Designing a minibinder against a polyprenyl synthetase

The target is a polyprenyl synthetase from Desulfitobacterium hafniense.

Target sequence: MGLTADSISVEQQIAGGIERFLAESGSAGHLSGIVLEWVRAENKPGGKQYPWGNLLFTIGDVFSDNQETIVQVAVAMELYALAADIFDDIEDQDNDELPWRTIPAAQAINTANLILFLSFKALAAINDQALYRQANDIFQTMGITACHGQNQEFLYEGQDAITLAQYFDTARKNPAL

Starting binder sequence: MNPMFAFFLEQVRKIAKNNSPEVLKRLWRKLEDKLDEYSDPDVIEAVKAIIKILKEIIEEIEE

In silico complex, binder last:
Amino acid sequence: MGLTADSISVEQQIAGGIERFLAESGSAGHLSGIVLEWVRAENKPGGKQYPWGNLLFTIGDVFSDNQETIVQVAVAMELYALAADIFDDIEDQDNDELPWRTIPAAQAINTANLILFLSFKALAAINDQALYRQANDIFQTMGITACHGQNQEFLYEGQDAITLAQYFDTARKNPAL
Amino acid sequence: MNPMFAFFLEQVRKIAKNNSPEVLKRLWRKLEDKLDEYSDPDVIEAVKAIIKILKEIIEEIEE
């Protein structure tokens, strides 16, 4: 971290942490620029502005005087949340204006998978092994639980779409006469 | 309740039980001070749930 906490905002610290992680990790390779673009698209001024990382800073201020660790957890959490939001947008066909919605879904899914794995790699950089193991288990269990919940929602949405199509077809055949 | 959210809240409860009421009250105060600053609905819901858990744990310890 090249700047003091007094001179930069929480959002700037998180954004800088993501940039440093991507530069130091090398794991994003040629996709590093796209990952940064997507992070910025979600978190631009007037957008979300790193809400989960911001929460973690509030919590971390109570429990830790290790700002590097707080930044590392925030970076991991924001990458995790971004990947989840990208998957949700594709699955729900929402937010057509965001970059991951303007390219083929298969390409967006591949990059979202990369971002998800990058979130776990960012988490693994934490030197506190007990903290890392706890956070890793939580991230994995939340993700697994979310997948099961989303699968149930797909089945429900399929029924709703069939019902709505049946309603419109019925209305077309029997106009209000 | 969403099963993922229920799991998350259970982890918060486990962590809170391992901390002193002084630490929990500091966290509660900071979260309440920041609550009006969060705009993401999911984060607001999480913060409110965390505050509720902190109050419950503090009452259990101080009884």
């Amino acid at each position: 971290m090249g700047l003091t906490a007094d001179s930069i905002s929480v959002e700037q610290q998180i954004a800088g942490g993501i940039e440093r992680f991507l530069a130091e990790s090398g794991s994003a390779g040629h996709l590093s620029g796209i990952v940064l673009e997507w992070v910025r698209a979600e978190n631009k001024p007037g957008g979300k502005q790193y809400p989960w990382g911001n929460l973690l800073f509030t919590i971390g201020d109570v429990f830790s005087d290790n700002q590097e660790t707080i930044v590392q957890v925030a970076v991991a959490m924001e990458l995790y949340a971004l990947a989840a939001d990208i998957f949700d947008d594709i699955e729900d066909q929402d937010n057509d204006e965001l970059p991951w919605r303007t390219i083929p879904a298969a390409q967006a899914i591949n990059t979202a998978n990369l971002i998800l794995f990058l979130s776990f790699k960012a988490l693994a950089a934490i030197n506190d092994q007990a903290l890392y193991r706890q956070a890793n288990d939580i991230f994995q269990t939340m993700g697994i639980t979310a997948c099961h919940g989303q699968n149930q929602e797909f089945l429900y949405e399929g029924q709703d779409a069939i019902t709505l199509a049946q309603y419109f077809d019925t209305a077309r055949k029997n106009p209000a006469l | 309740m969403n099963p993922m959210f229920a799991f998350f809240l259970e982890q918060v409860r486990k962590i809170a039980k391992n901390n002193s009421p002084e630490v929990l009250k500091r966290l509660w105060r900071k979260l309440e001070d920041k609550l009006d600053e969060y705009s993401d609905p999911d984060v607001i819901e999480a913060v409110k749930a965390i505050i509720k858990i902190l109050k419950e744990i503090i009452e259990e310890i101080e009884e």

All structures here are modelled, so every effect on binding is a prediction rather than a measurement.

1. What do M1N, P3A and S39T do to the starting binder? The modelled interface improves, and all three edits enter the parent sequence. M1 has no stable contact, whereas N1 rests against the target's A146 and hydrogen-bonds to its backbone. A3 only grazes the target's T145, as proline did, and T39 comes just within reach of its G47. The new hydrogen bond is a plausible source of the gain, though no edit is tested alone.

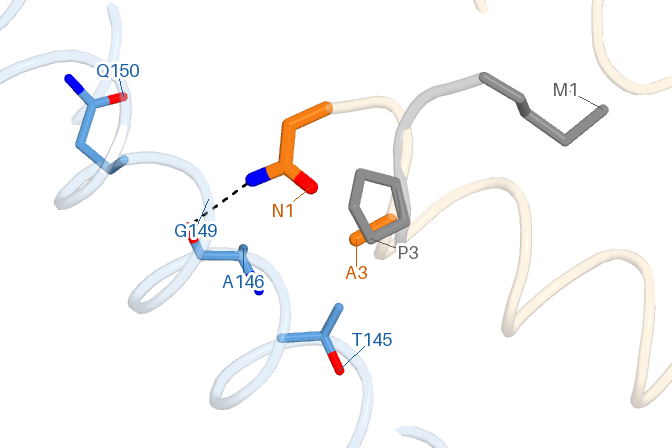
M1N and P3A near the target's T145, A146, G149 and Q150, with the old binder overlaid on the new pose, old side chains gray, new ones orange and target residues blue. These views use one predicted model apiece and draw its polar contacts as dashes; the discussion ignores those that don't recur across predictions.

2. How do V23K and K34T fare in the binder's second helix? The pair is predicted to be advantageous and is carried forward. K23 keeps valine's contact with the target's F63, as lysine's long hydrocarbon stem allows, while T34 gives up a faint touch on the target's T58. The binder's L27 and K30 now meet T58, and E37 replaces D40 as the salt-bridge partner of the target's K48. Binder Y38 loses its hydrogen bond to T58 and its contact with the target's N54. The benefit may lie in this wider rearrangement.

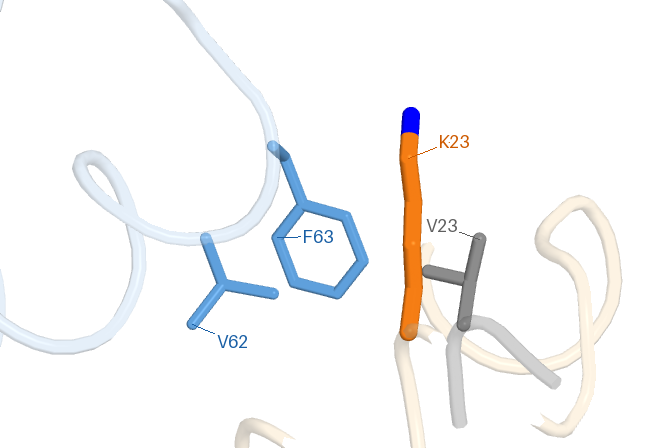
V23K beside the target's V62 and F63.

3. What follows from E37R with D40L? The design scores below the parent sequence, which stays as it is. R37 still touches the target's K48, but two positive charges now sit together where there was a salt bridge. In the adjoining loop, L40 only brushes the target's P51 and W52, whereas aspartate lay against P51. Charge repulsion is a likely contributor.

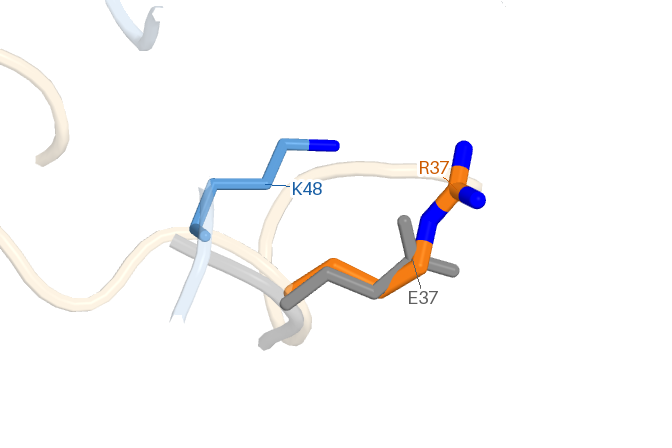
E37R beside the target's K48.

4. How does the binder respond to F7L, L24F and E37T? The modelled interface deteriorates sharply, and the edits are dropped. In the first helix, F7 covers the target's I138, T141 and M142; in the shifted pose, L7 meets its L56 instead. F24 retains leucine's contact with the target's F63, and T37 trades the salt bridge to K48 for a hydrogen bond. The binder's N1 and M4 both leave A146, and its D40 approaches the target's like-charged D85. With so much moving, no single edit can be blamed.

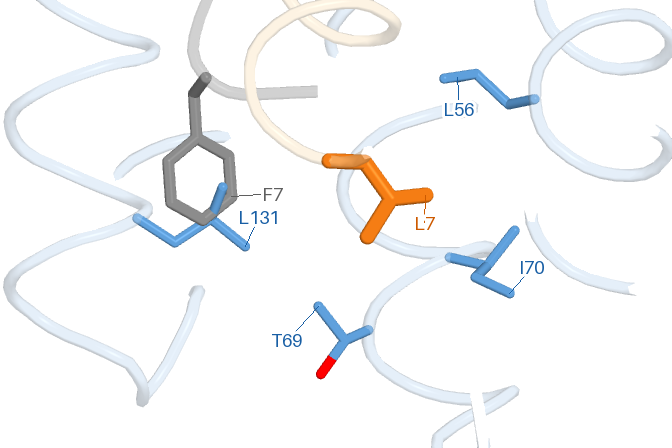
F7L with the target's L56, T69, I70 and L131, the old binder overlaid on the new pose.

5. What happens with N1H, F7W and L24P? This set is predicted to be severely damaging and is not kept. H1 meets the target's A84 and forfeits the bond to A146. The bulkier W7 retains only I138 of phenylalanine's three partners, and P24 scarcely reaches F63. Proline lacks a backbone NH and may also disturb the second helix. A new salt bridge from binder R26 to the target's D61 does not rescue the design.

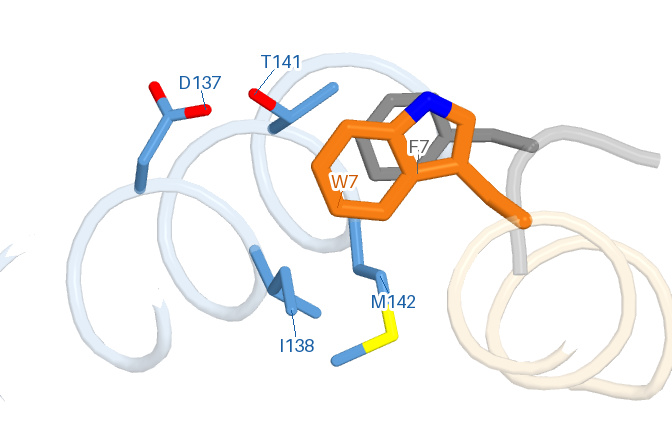
F7W beside the target's D137, I138, T141 and M142.

6. Where do D40N, D42G and I50L leave the design? It scores below the parent sequence, so none is adopted. N40 still lies against the target's P51, G42 remains at the fringe of W52, and L50 meets L55 as isoleucine did. The contacts do not explain the decline. Glycine might loosen the binder's third helix, and removing two acidic side chains could weaken attraction to the region around the target's K48.

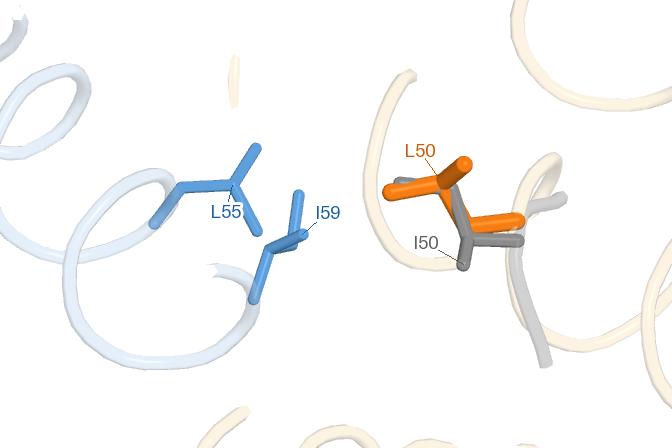
I50L beside the target's L55 and I59.

7. What is the effect of Y38I together with V47L? The modelled interface deteriorates markedly, and both are discarded. The binder's Y38 spans the target's K48 and P51, but the shorter, branched isoleucine reaches only K48. L47 keeps valine's contact with L55. Binder L31 and T34 take over the target's T58 from L27 and K30, and F8 leaves M142. Losing a broad ring against proline, a common favorable pairing, may be part of the cost.

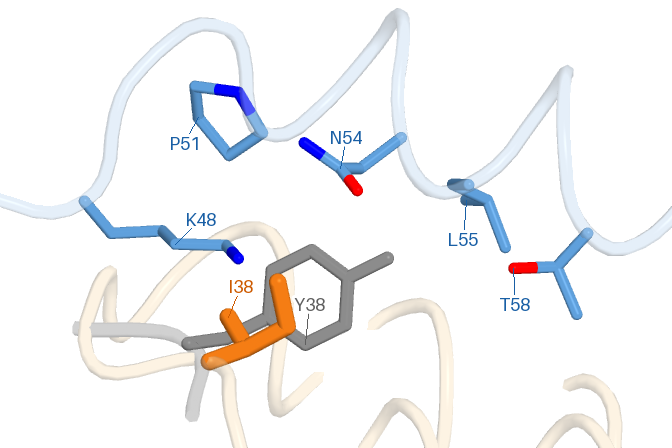
Y38I among the target's K48, P51, N54, L55 and T58.

8. What if Y38I is paired with N1Y? The design scores far below the parent sequence and is set aside. Y1 touches the target's D88 and A146 but lacks asparagine's backbone hydrogen bond. I38 again misses P51 and now hardly reaches K48. Two large declines sharing Y38I suggest that tyrosine matters here, although each includes another edit.

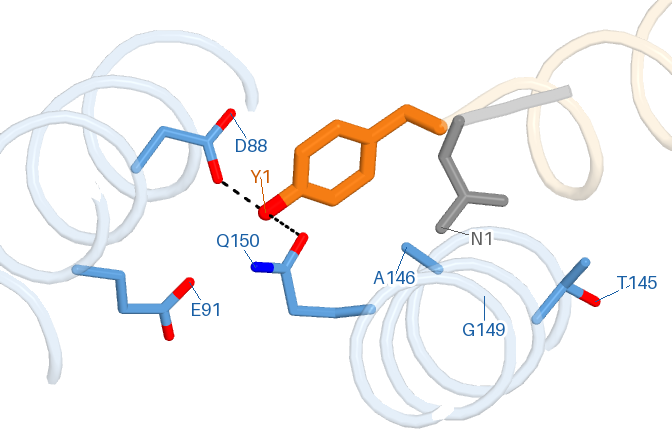
N1Y among the target's D88, E91, T145, A146, G149 and Q150.

9. How do N1S and L27D affect the interface? They are predicted to be damaging and are left behind. S1 loses A146 and only skims the target's W52 and A84. L27 sits against the target's T58, I59, V62 and F63, whereas D27 keeps just I59 and brings a negative charge near the target's D61. The pose shifts, moving binder M4 from M142 and A146 to W52. Aspartate seems a poor match for a largely hydrophobic patch with an acidic rim.

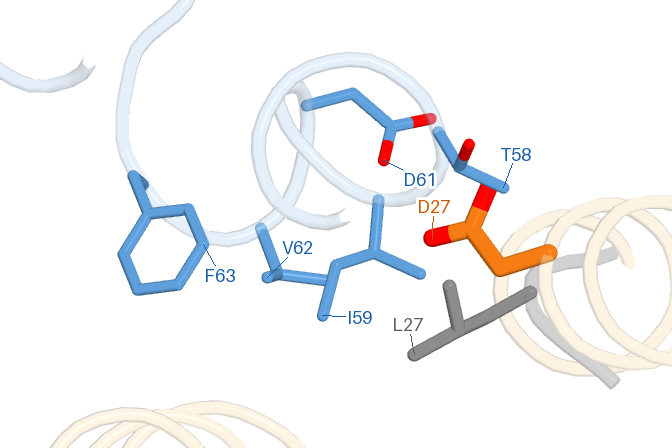
L27D among the target's T58, I59, D61, V62 and F63.

10. What comes of F7K and K23R? The modelled interface deteriorates, and the parent sequence stands. K7 reaches the same target residues as phenylalanine, I138, T141 and M142, and R23 stays against F63. However, the binder's N1 and M4 lose A146, which A3 now touches. Placing a charge on a mostly nonpolar surface may carry a cost even when the neighbors are unchanged.

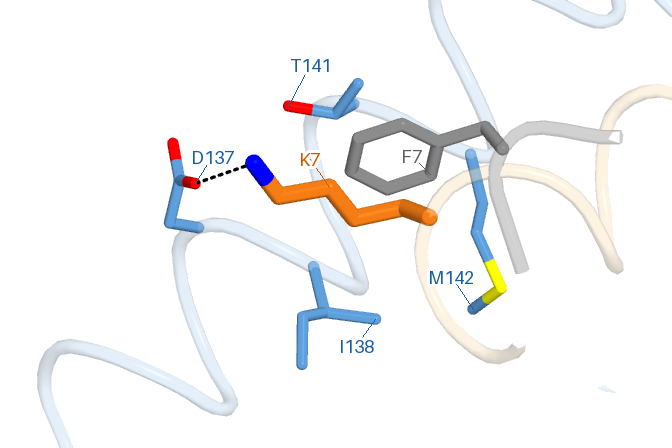
F7K beside the target's D137, I138, T141 and M142.

11. What do R26Q and E37D change? The pair is predicted to be tolerated, with no clear gain, and is not carried forward. Q26 sits more closely against the target's V62 than arginine did, and binder K23 gains a hydrogen bond to that residue's backbone. The shorter D37 touches the target's K48 without forming the salt bridge. Either that bridge is dispensable or the new contacts make up for it.

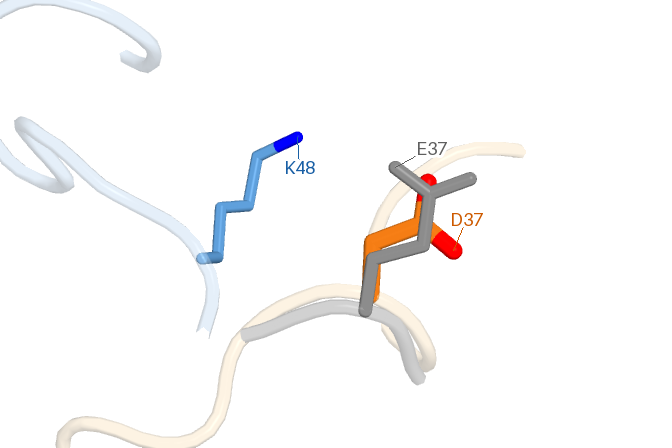
E37D beside the target's K48.

12. How does the combination of L27V, Y38F and T39I perform? It scores well below the parent sequence and is rejected. The smaller V27 keeps the target's I59, V62 and F63 but loses T58. F38, lacking tyrosine's hydroxyl, moves from K48 and P51 to N54 and L55. I39 makes no lasting contact, and binder I50 comes away from L55. A ring alone may not be enough at position 38, though the other edits could be responsible.

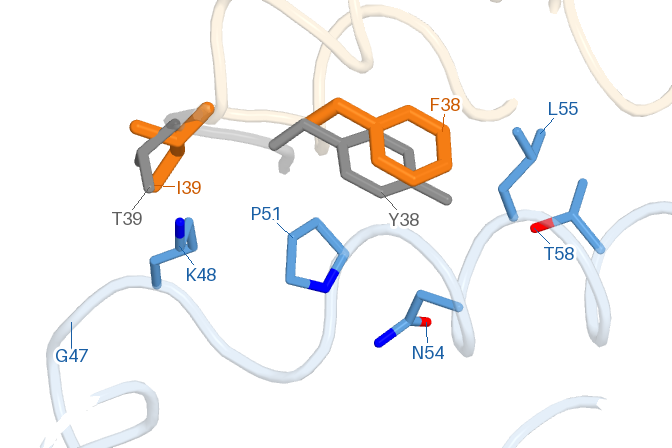
Y38F and T39I near the target's G47, K48, P51, N54, L55 and T58.

13. What results from F7V and I50V? The design scores level with the parent sequence, which is retained. V7 keeps the target's T141 and M142 but loses I138, and V50 no longer reaches L55. Binder F8 moves from M142 to L55 and L56, perhaps compensating. N1's hydrogen bond and D40's contact with P51 also disappear. Neither that bond nor a ring at position 7 therefore appears essential.

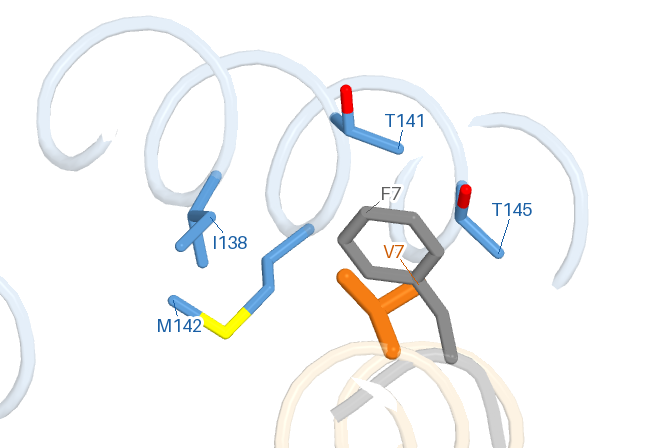
F7V beside the target's I138, T141, M142 and T145.

14. What about A3G with L31V? The modelled interface deteriorates, so neither edit stays. G3 grazes the target's T145 as alanine did, while V31 keeps a faint contact with T58 and loses one with L55. The binder's L27 and K30 both leave T58, and K30 also leaves V62. Glycine and valine favor helices less than the residues they replace, which might unsettle the neighboring contacts.

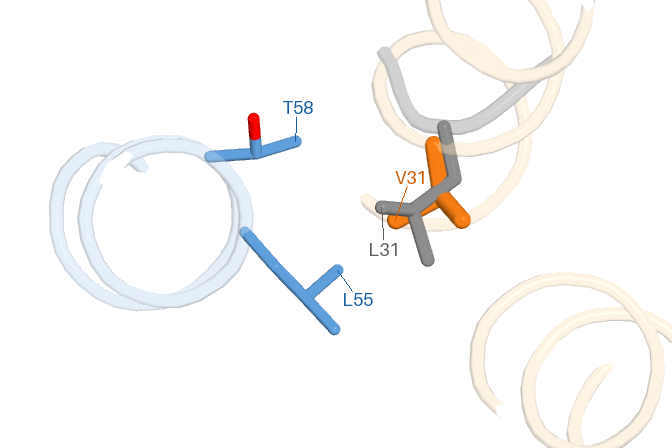
L31V beside the target's L55 and T58.

15. How do L24H and V47K play out? They are predicted to be highly damaging and are not adopted. H24 still meets the target's F63 and K47 its L55, but both put polar groups against hydrophobic side chains. The pose shifts, with binder N1 and M4 leaving A146 and M4 moving to W52 and M77. Polarity may contribute, but nonpolar replacements at both positions also accompany large declines, so shape may matter too.

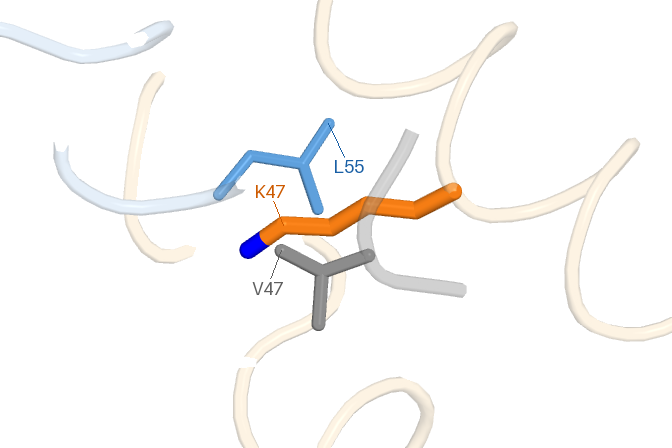
V47K beside the target's L55.

16. What is the result of A3L and K23L? The design scores below the parent sequence, and the edits are dropped. L3 reaches the target's H148 and G149, beyond alanine's range, and L23 preserves the contact with F63. Meanwhile binder F8 loses M142 and L27 loses T58. The new contacts at the edge may not repay those losses nearer the center.

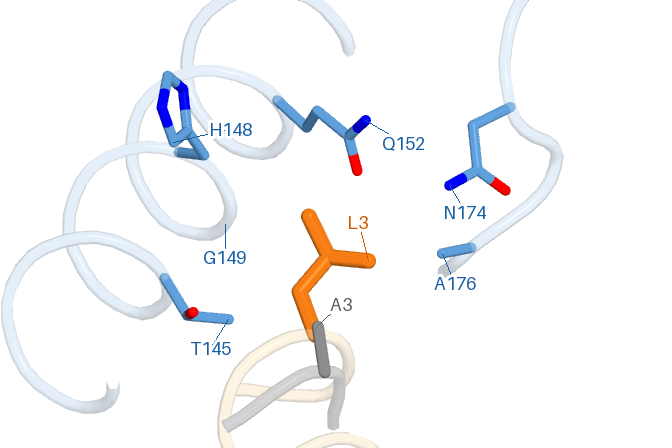
A3L among the target's T145, H148, G149, Q152, N174 and A176.

The best design overall comes from trial 2 and carries M1N, P3A, V23K, K34T and S39T. It scores far above the starting binder, and its interface is predicted with confidence.

Final binder sequence: NNAMFAFFLEQVRKIAKNNSPEKLKRLWRKLEDTLDEYTDPDVIEAVKAIIKILKEIIEEIEE

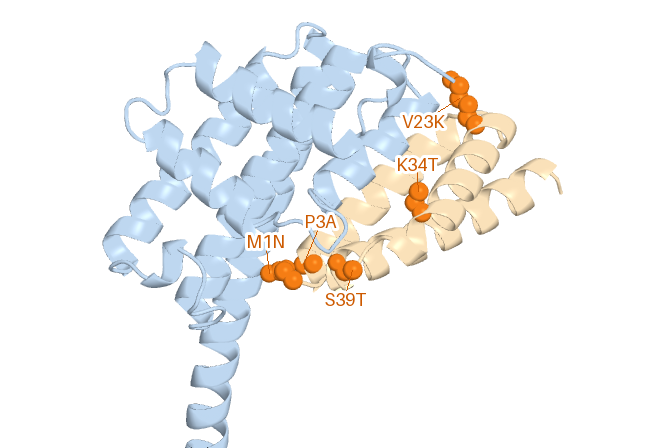
The final complex, with the target pale blue, the binder pale orange and side chains that differ from the start shown as orange spheres.

What does this target want from a binder? The predictions favor mostly nonpolar coverage of three neighboring surfaces, with the caution that every trial combines edits. In the binder's first helix, M4, F7, F8 and Q11 cover the target's I138, M142 and nearby residues. Position 7 suits phenylalanine and tolerates valine in one pairing, while designs with leucine, tryptophan or lysine fare worse. Alanine is the preferred residue tried at position 3, and asparagine at position 1 offers a possibly helpful hydrogen bond to the target's A146.

In the second helix, the predictions favor leucine at 24 and 27 and lysine at 23 against the target's patch around F63, with binder K30 pairing with the target's D61. An acidic residue at 37 suits the target's K48, and tyrosine at 38 spans K48 and P51. The third helix sets compact hydrophobic residues, V43, A46 and V47, against the target's P51, W52 and L55.

The predictions disfavor like charges near the target's K48 or D61, charged groups at binder positions 7, 27 and 47, and new glycine or proline in the helices. Even conservative replacements of L24, Y38 and V47 call for care, since every design that changes one of them scores far below the parent sequence.